# A nanobody interface on the CutA protein

The target is the divalent-cation tolerance protein CutA from Hyphomicrobiaceae: MTSQAEFVLVYTTAPELGVAEAIGVQLVEEGLAACVNVLPGMRSIYSWQGEVQRDDEVVALIKTRSALSDRVIDRIEELHPYDVPAAFVISTSGGSIEFLKWVGEQTGGAA

The starting binder is a 113-residue nanobody: EVQLVESGGGVVQPGGSLRLSCVASRIGYSLKWMAWYRQTPGNQRDWLATITKDDMPYYADSVKGRFTVSRDNAKNTVYLQMNSLRPEDTALYYCRDITDKYWGQGTLVTVSS

Here is the predicted structure of the unmutated complex.
């Protein structure tokens, strides 16, 4: 199995749809992501200054090569309207051979 | 604490053009990520366009090619140029400060023959 740990999802969130789309388009155009799924309708629940906060936000799932994950996170931090955006890497344990080959091709790797 | 004030709305015929402006009040305030939304009665606000802190524009499919977002940082102003207006563009148009989460009061656009 050669697909494990070679490909990842980078998870990030955005305050609004337009932010997630902007980040997604940029990452794809720069070849840092093969695909970005933008999922609106997320409720963010967290504690701030002793009070529970509820925000409507958007999830972005970024499909890329593991080797690019640090660059993707750096690029998200440069683009994102938040000073400290949520961004972390989700490892894969495998995937469709043809799909993963396509991900490699879109991100500047011949695999 | 920061007020966003939209202007430039009005009544136009189908196929016409309008330019909306959104001015941020407060000396020393800097516009970063900004957006335009619109709303019809009984519906949620619809995203139209975003301009990043680096002046890169992004658009919803429904307005791509017809609307242009831009800004003038020296005037603390964001613009929405609306061309080829259609009756379905009739709405209340809002300026949005994404970074600091402010809304403007809205400016009404009516497209009607």
């Amino acid at each position: 199995m050669t697909s494990q740990a070679e490909f990842v999802l980078v998870y990030t969130t955005a305050p609004e749809l337009g932010v997630a789309e902007a980040i997604g388009v940029q990452l794809v155009e720069e070849g840092l992501a093969a695909c970005v799924n933008v999922l609106p309708g997320m409720r963010s629940i967290y504690s701030w200054q002793g009070e529970v906060q509820r925000d409507d936000e958007v999830v972005a799932l970024i499909k890329t090569r593991s080797a690019l994950s640090d660059r993707v996170i750096d690029r998200i931090e440069e683009l994102h309207p938040y000073d400290v955006p949520a961004a972390f890497v989700i490892s894969t344990s495998g995937g469709s051979i043809e799909f993963l080959k396509w991900v490699g091709e879109q991100t500047g790797g011949a695999a | 604490e920061v007020q966003l004030v939209e202007s430039g709305g009005g009544v136009v015929q189908p196929g016409g053009s309008l330019r909306l402006s959104c001015v941020a009040s407060r000396i020393g305030y800097s516009l970063k990520w900004m957006a335009w939304y619109r709303q019809t009665p009984g519906n949620q606000r619809d995203w139209l366009a975003t301009i990043t802190k680096d002046d890169m524009p992004y658009y919803a499919d429904s307005v791509k090619g017809r609307f242009t977002v831009s800004r003038d940082n020296a005037k603390n102003t964001v613009y929405l140029q609306m061309n080829s207006l259609r009756p379905e563009d009739t709405a209340l148009y809002y300026c949005r400060d994404i970074t600091d989460k402010y809304w403007g009061q809205g400016t009404l656009v009516t497209v009607s023959s």

All structures here are computed, and every statement about binding is a prediction drawn from a modelled interface rather than a measurement. Residues are numbered sequentially along each chain, not by an antibody scheme.

The target site comprises a helix running from Leu17 through Glu29, the Glu16 loop before it, and Glu78 to Pro81, where a second helix ends in a loop. At the start, the nanobody's Trp33 in CDR1 lies between the helices. Its CDR2 and framework Trp47 cover the first helix, while CDR3 and framework Tyr37 meet target Glu16. Each mutant is made from the running best, initially the starting nanobody, and compared with it.

## CDR2 and CDR3 across the helices and loops

The first mutant combines K53T, Y58L and T99D. The binder's Lys53 hydrogen-bonds to the backbone of target Glu78, its Tyr58 rests on Ala22 and Val25 and hydrogen-bonds to Gln26, and its Thr99 grazes Pro81. Predicted binding with these mutations worsens sharply, and no reliable complex emerges. Losing the hydrogen bonds or adding negative charge near an acidic site could be responsible, but the effects cannot be separated.

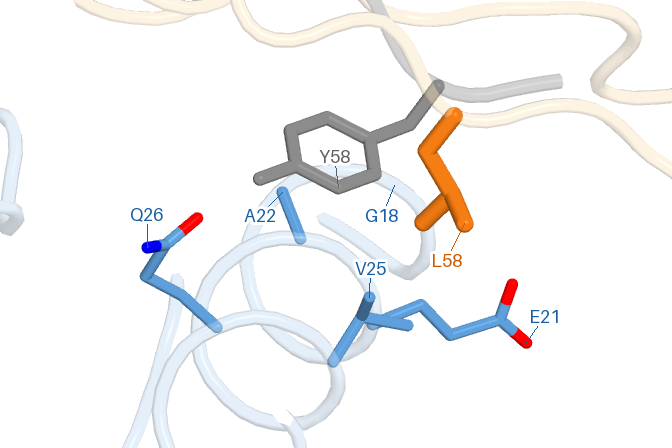
Y58L is shown near target Glu21, Ala22, Val25 and Gln26, with the old side chain in gray, the new one in orange and target residues in blue. Only one of the repeated predictions is pictured each time, with dashes for its possible hydrogen bonds; a bond that most other predictions lack is treated as absent in the text.

M56I, R96W and I98E come next. The binder's Met56 brushes target Gln26, its Arg96 forms a salt bridge with Glu16, and its Ile98 sits against Glu16, Val19 and Pro81. As for this combination, the binder is predicted to end up binding far worse. Its placement becomes uncertain. Removing a positive charge and adding a negative one beside target Glu16 is a plausible cause.

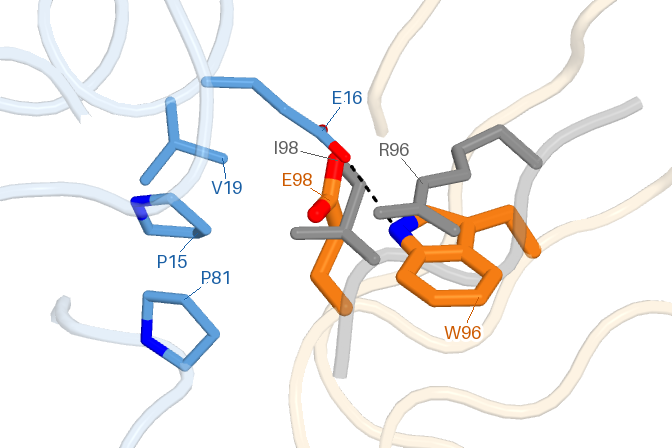
I98E and R96W are shown with target Pro15, Glu16, Val19 and Pro81.

Another mutant carries T50S, Y59R and I98Y. The binder's Thr50 lies against target Gly18, its Tyr59 only skims Glu21, and its Ile98 covers Val19 and Pro81 beside Glu16. The predicted affinity conferred by this set trails that of the running best by a wide margin. The model finds no dependable pose. Serine may cover too little or tyrosine may be too bulky, though no mutation is tested alone.

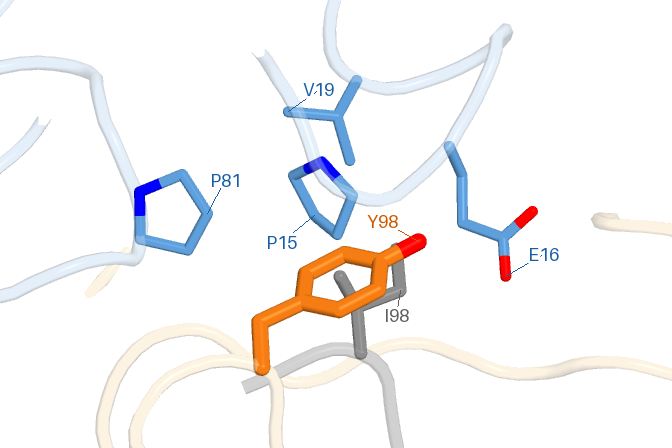
I98Y is shown with target Pro15, Glu16, Val19 and Pro81.

K53L alone replaces the lysine that hydrogen-bonds to the backbone of target Glu78. Modelled binding with K53L worsens, and the complex is no longer well defined. A helix end exposes carbonyl oxygens that welcome a positively charged donor, which leucine probably cannot replace.

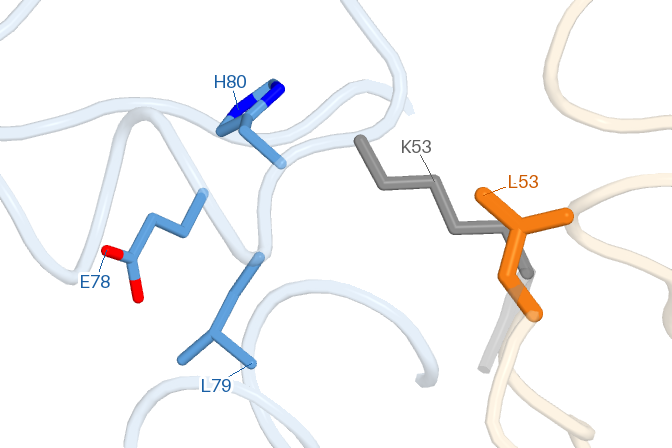
K53L is shown with target Glu78, Leu79 and His80.

T50V exchanges a hydroxyl for a methyl group on the residue that contacts target Gly18. As for T50V, the binder is expected to bind far better, and this mutant becomes the running best. Valine keeps the same contact. Glycine leaves a bare patch of helix that a compact, branched side chain may cover well, but the contacts do not explain so large a gain.

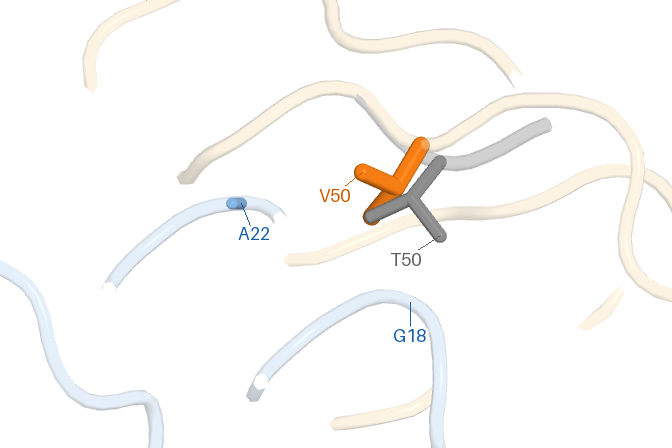
T50V is shown with target Gly18 and Ala22.

## The target surface around Val19 and Glu16

W33Y, V50A and Y58F are tested together. The binder's Trp33 contacts target Val19, Ala22, Leu79 and Pro81 and hydrogen-bonds to the Leu79 backbone. Its Val50 covers Gly18, and its Tyr58 meets Ala22, Val25 and Gln26. The computed affinity of this mutant falls far below that of the running best.

Tyr33 touches target Val19, His80 and Pro81 but loses Ala22 and Leu79, Ala50 makes no lasting contact, and Phe58 rests on Ala22 and Gln26 without a hydrogen bond. The binder's Lys53 also lets go of target Glu78. New contacts elsewhere, including a salt bridge from binder Lys101 to target Asp55, apparently do not make up for the smaller side chains.

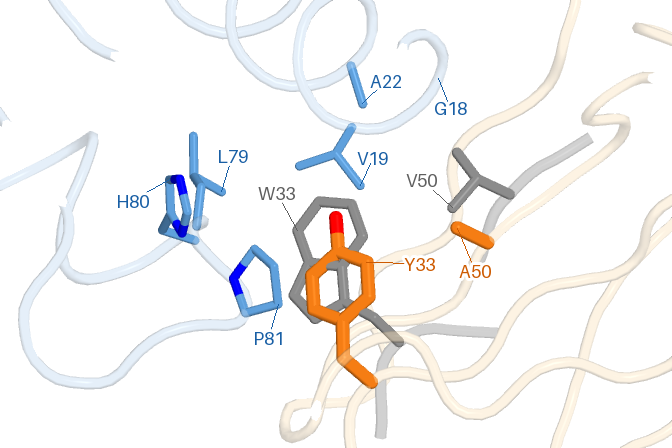
W33Y and V50A are shown with target Gly18, Val19, Ala22, Leu79 and Pro81.

I98H changes only the isoleucine that meets target Glu16, Val19 and Pro81. Predicted binding with I98H worsens greatly, and the nanobody cannot be placed with confidence. The valine and proline offer a nonpolar surface that likely suits a branched hydrocarbon better than a flat, polar ring.

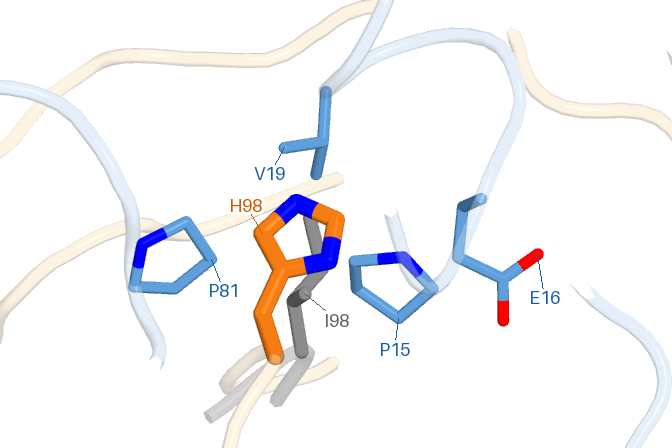
I98H is shown with target Pro15, Glu16, Val19 and Pro81.

R96G removes the side chain that lies along target Glu16 and pairs with its charge. As for R96G, the binder ends up binding worse in the model. Gly96 has no stable contact with the target, so the lost salt bridge and packing are the likely cost.

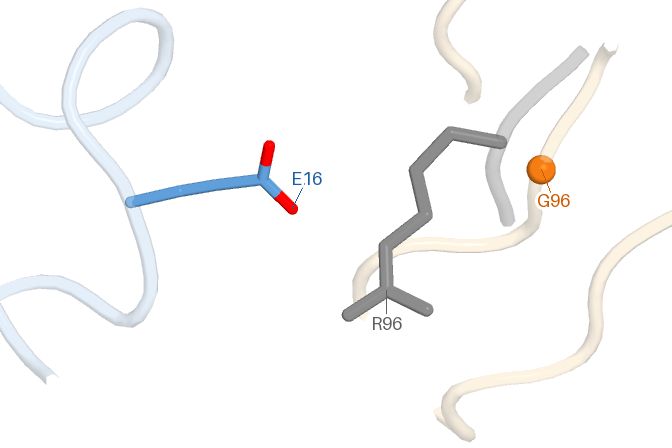
R96G is shown with target Glu16.

## The target's Gln26 helix face and its neighbours

The next mutant joins M56F, Y58V and T99N. The binder's Met56 and Thr99 make only glancing contact with target Gln26 and Pro81, respectively, while its Tyr58 lies on Ala22 and Val25 and hydrogen-bonds to Gln26. The predicted affinity conferred by these mutations exceeds that of the running best, and all three are carried forward.

Phe56 now lies across target Val25 and Gln26, and Val58 contacts Glu21, Ala22 and Val25. Asn99 rests on target Pro81 and hydrogen-bonds to its backbone. Turning marginal positions into real contacts may outweigh the lost tyrosine hydrogen bond, although the gain belongs to the set as a whole.

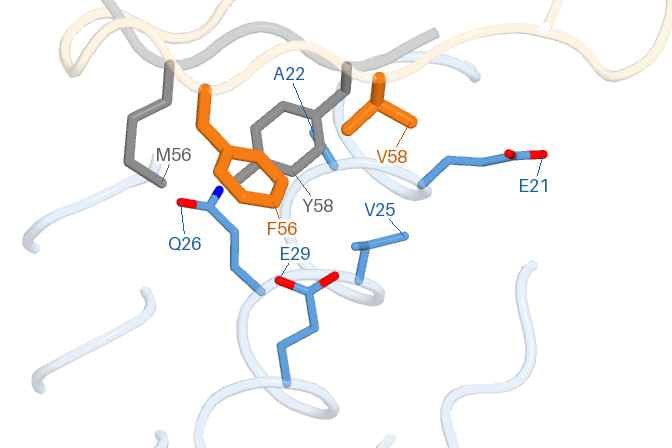
Y58V and M56F are shown with target Glu21, Ala22, Val25, Gln26 and Glu29.

F56T replaces the ring that covers target Val25 and Gln26. Computed binding with F56T worsens. Threonine retains Gln26 but no longer reaches Val25, suggesting that coverage of this nonpolar side chain matters.

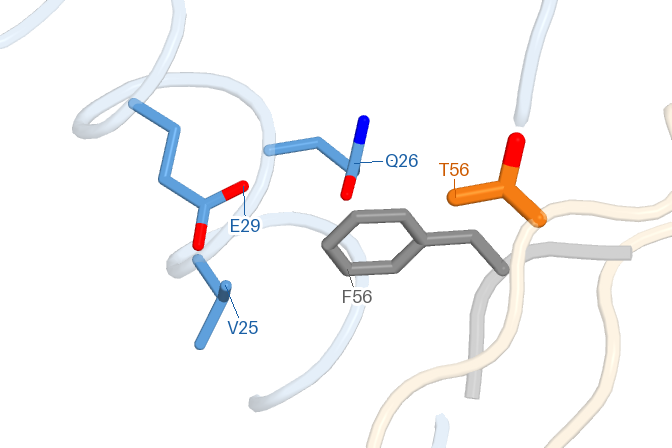
F56T is shown with target Val25, Gln26 and Glu29.

W33L replaces the tryptophan that now touches target Val19, Ala22, Ile23, Leu79 and Pro81 and hydrogen-bonds to the Leu79 backbone. As for W33L, the binder is predicted to bind far worse. No convincing bound arrangement remains. Leucine is hydrophobic too, but it probably cannot span both helices, and its side chain has no hydrogen-bond donor.

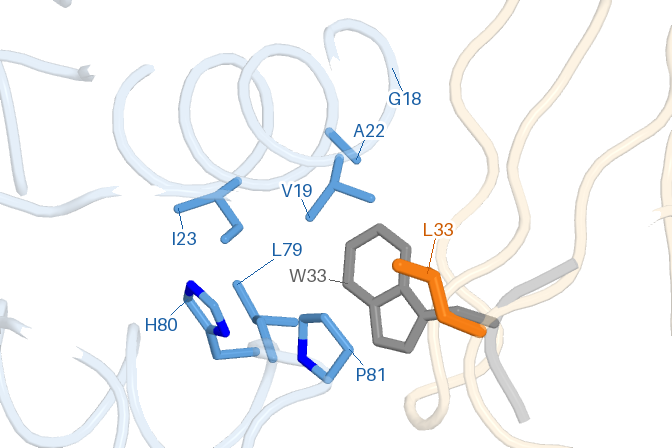
W33L is shown with target Val19, Ala22, Ile23, Leu79 and Pro81.

F56Y adds a hydroxyl to the ring lying on target Val25 and Gln26. The modelled affinity conferred by F56Y roughly equals that of the running best, which keeps phenylalanine. Tyrosine preserves the packing and adds a hydrogen bond to target Glu29. That bond may bring little because it only replaces bonds to water.

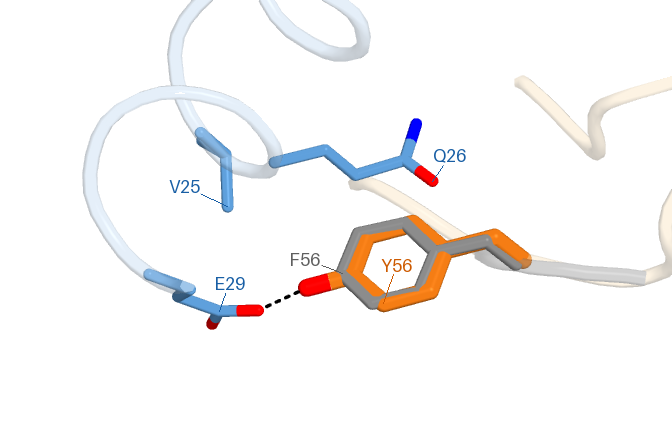
F56Y is shown with target Val25, Gln26 and Glu29.

V50I, T52V and F56W are combined next. The binder's Val50 covers target Gly18, its Thr52 lightly touches Ala22 and Gln26, and its Phe56 covers Val25 and Gln26. Predicted binding with this trio worsens substantially, and the nanobody shifts on the target.

Ile50 stays on target Gly18, Val52 grazes Leu79, and Trp56 leaves Val25 to lie on Gln26 and Leu79. The binder's Trp47 gains a hydrogen bond to target Glu21, but its Lys53 loses the one to Glu78 and its Arg96 no longer packs against Glu16. The combined bulk may push CDR2 out of position.

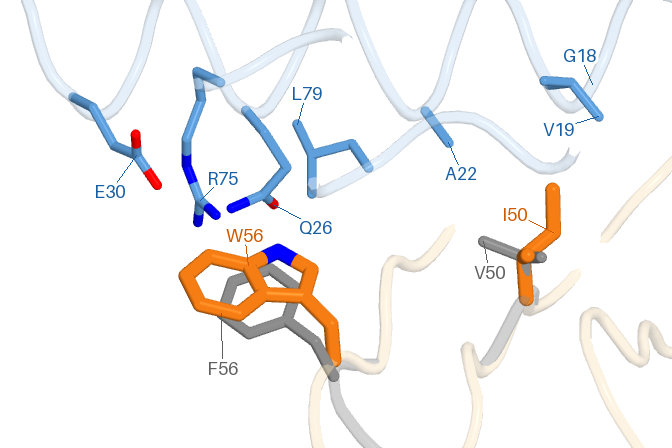
F56W and V50I are shown near target Gly18, Ala22, Gln26 and Leu79, with the old binder laid onto the new pose.

## From target Glu16 along the first helix

R96S puts a short polar residue in place of the arginine paired with target Glu16. As for R96S, the binder is expected to end up binding much worse. Like glycine, serine makes no persistent contact, consistent with a need for length and positive charge. The contacts do not show why this loss is larger, though the running best has changed in between.

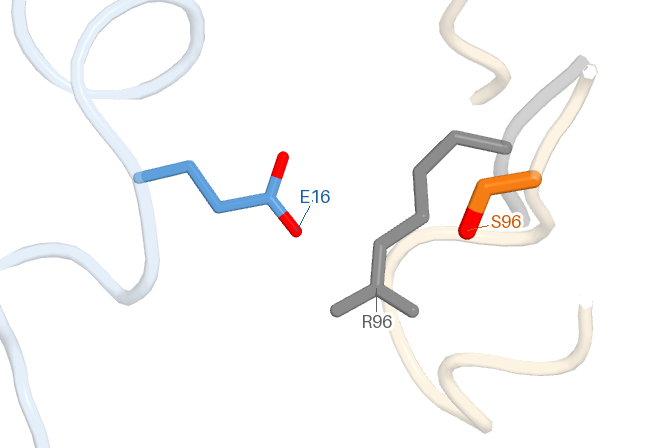
R96S is shown with target Glu16.

V50T returns the residue over target Gly18 to its starting identity. The predicted affinity conferred by V50T exceeds that of the running best, and threonine is retained. The Gly18 contact persists. Valine was favored before positions 56, 58 and 99 changed, so the preference may depend on the surrounding binder residues, but the contacts do not explain the reversal.

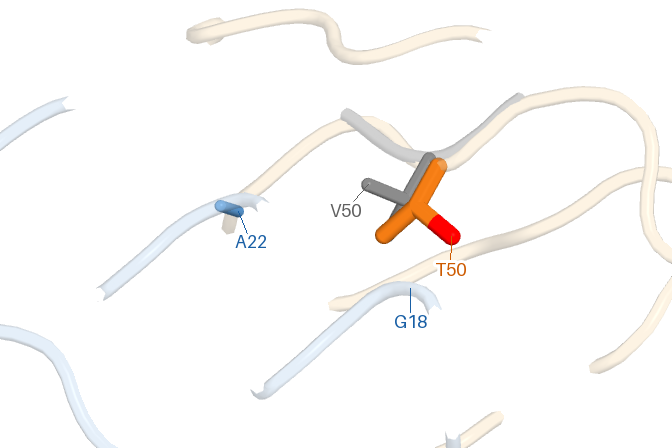
V50T is shown with target Gly18 and Ala22.

T52Q lengthens a side chain that only brushes target Ala22 and Gln26. Modelled binding with T52Q worsens markedly. Gln52 gains a hydrogen bond to target Gln26, but the binder's Lys53 loses its bonds to the Glu78 and Leu79 backbone, and its Ile98 loses Pro81. The longer side chain seems to win a local contact by unsettling more valuable ones.

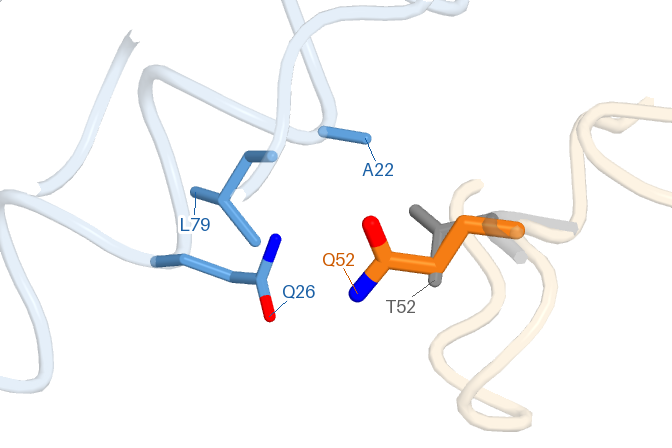
T52Q is shown with target Ala22, Gln26 and Leu79.

F56L, V58A and I98Q are made together. The binder's Phe56 covers target Val25 and Gln26, its Val58 meets Glu21 and Ala22, and its Ile98 contacts Glu16, Val19 and Pro81. As for this mutant, the binder is predicted to bind far worse. Its position is unresolved. Reduced helix coverage and a polar group at position 98 could each contribute.

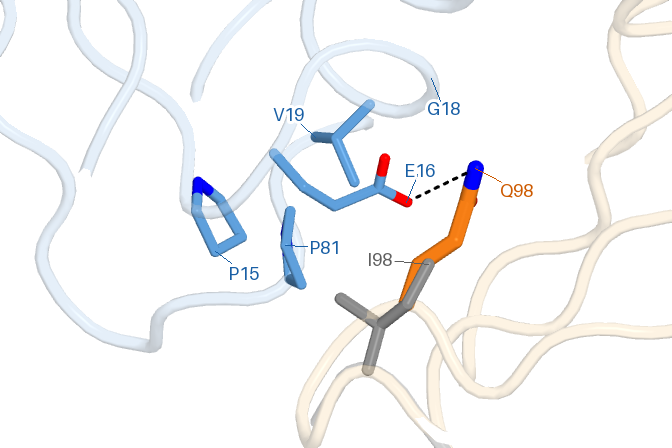
I98Q is shown with target Glu16, Val19 and Pro81.

## The interface as a whole

The best design overall carries M56F, Y58V and T99N, with threonine restored at position 50: EVQLVESGGGVVQPGGSLRLSCVASRIGYSLKWMAWYRQTPGNQRDWLATITKDDFPVYADSVKGRFTVSRDNAKNTVYLQMNSLRPEDTALYYCRDINDKYWGQGTLVTVSS

Its interface is modelled with confidence, and it is predicted to bind far better than the starting nanobody.

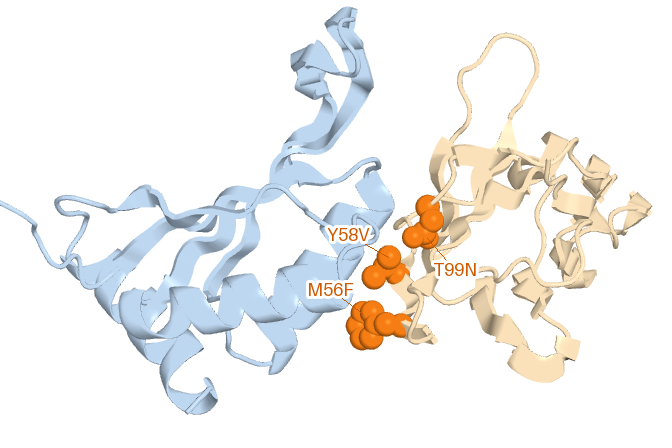
The final complex shows the target in pale blue, the binder in pale orange and the side chains that differ from the start as orange spheres.

The predictions favor a binder with a broad aromatic donor, Trp33, spanning target Val19, Ala22, Leu79 and Pro81, and a branched nonpolar Ile98 against Val19 and Pro81. They also favor long, positive side chains on either side: Arg96 for target Glu16, and Lys53 for the backbone of Glu78 and Leu79. Framework Tyr37 and Trp47 contact the target as well, but are never varied.

Along the first helix, the models prefer threonine or valine at binder position 50 over target Gly18, depending on context, and phenylalanine or tyrosine at position 56 over Val25 and Gln26. Binder Val58 on target Glu21 and Ala22, and Asn99 at the Pro81 backbone, are supported only as part of a combination. The changes to avoid, on these predictions, are shrinking Trp33 or Phe56, removing the charge of Lys53 or Arg96, placing polar groups at position 98, and lengthening Thr52 for a hydrogen bond that comes at the expense of established contacts.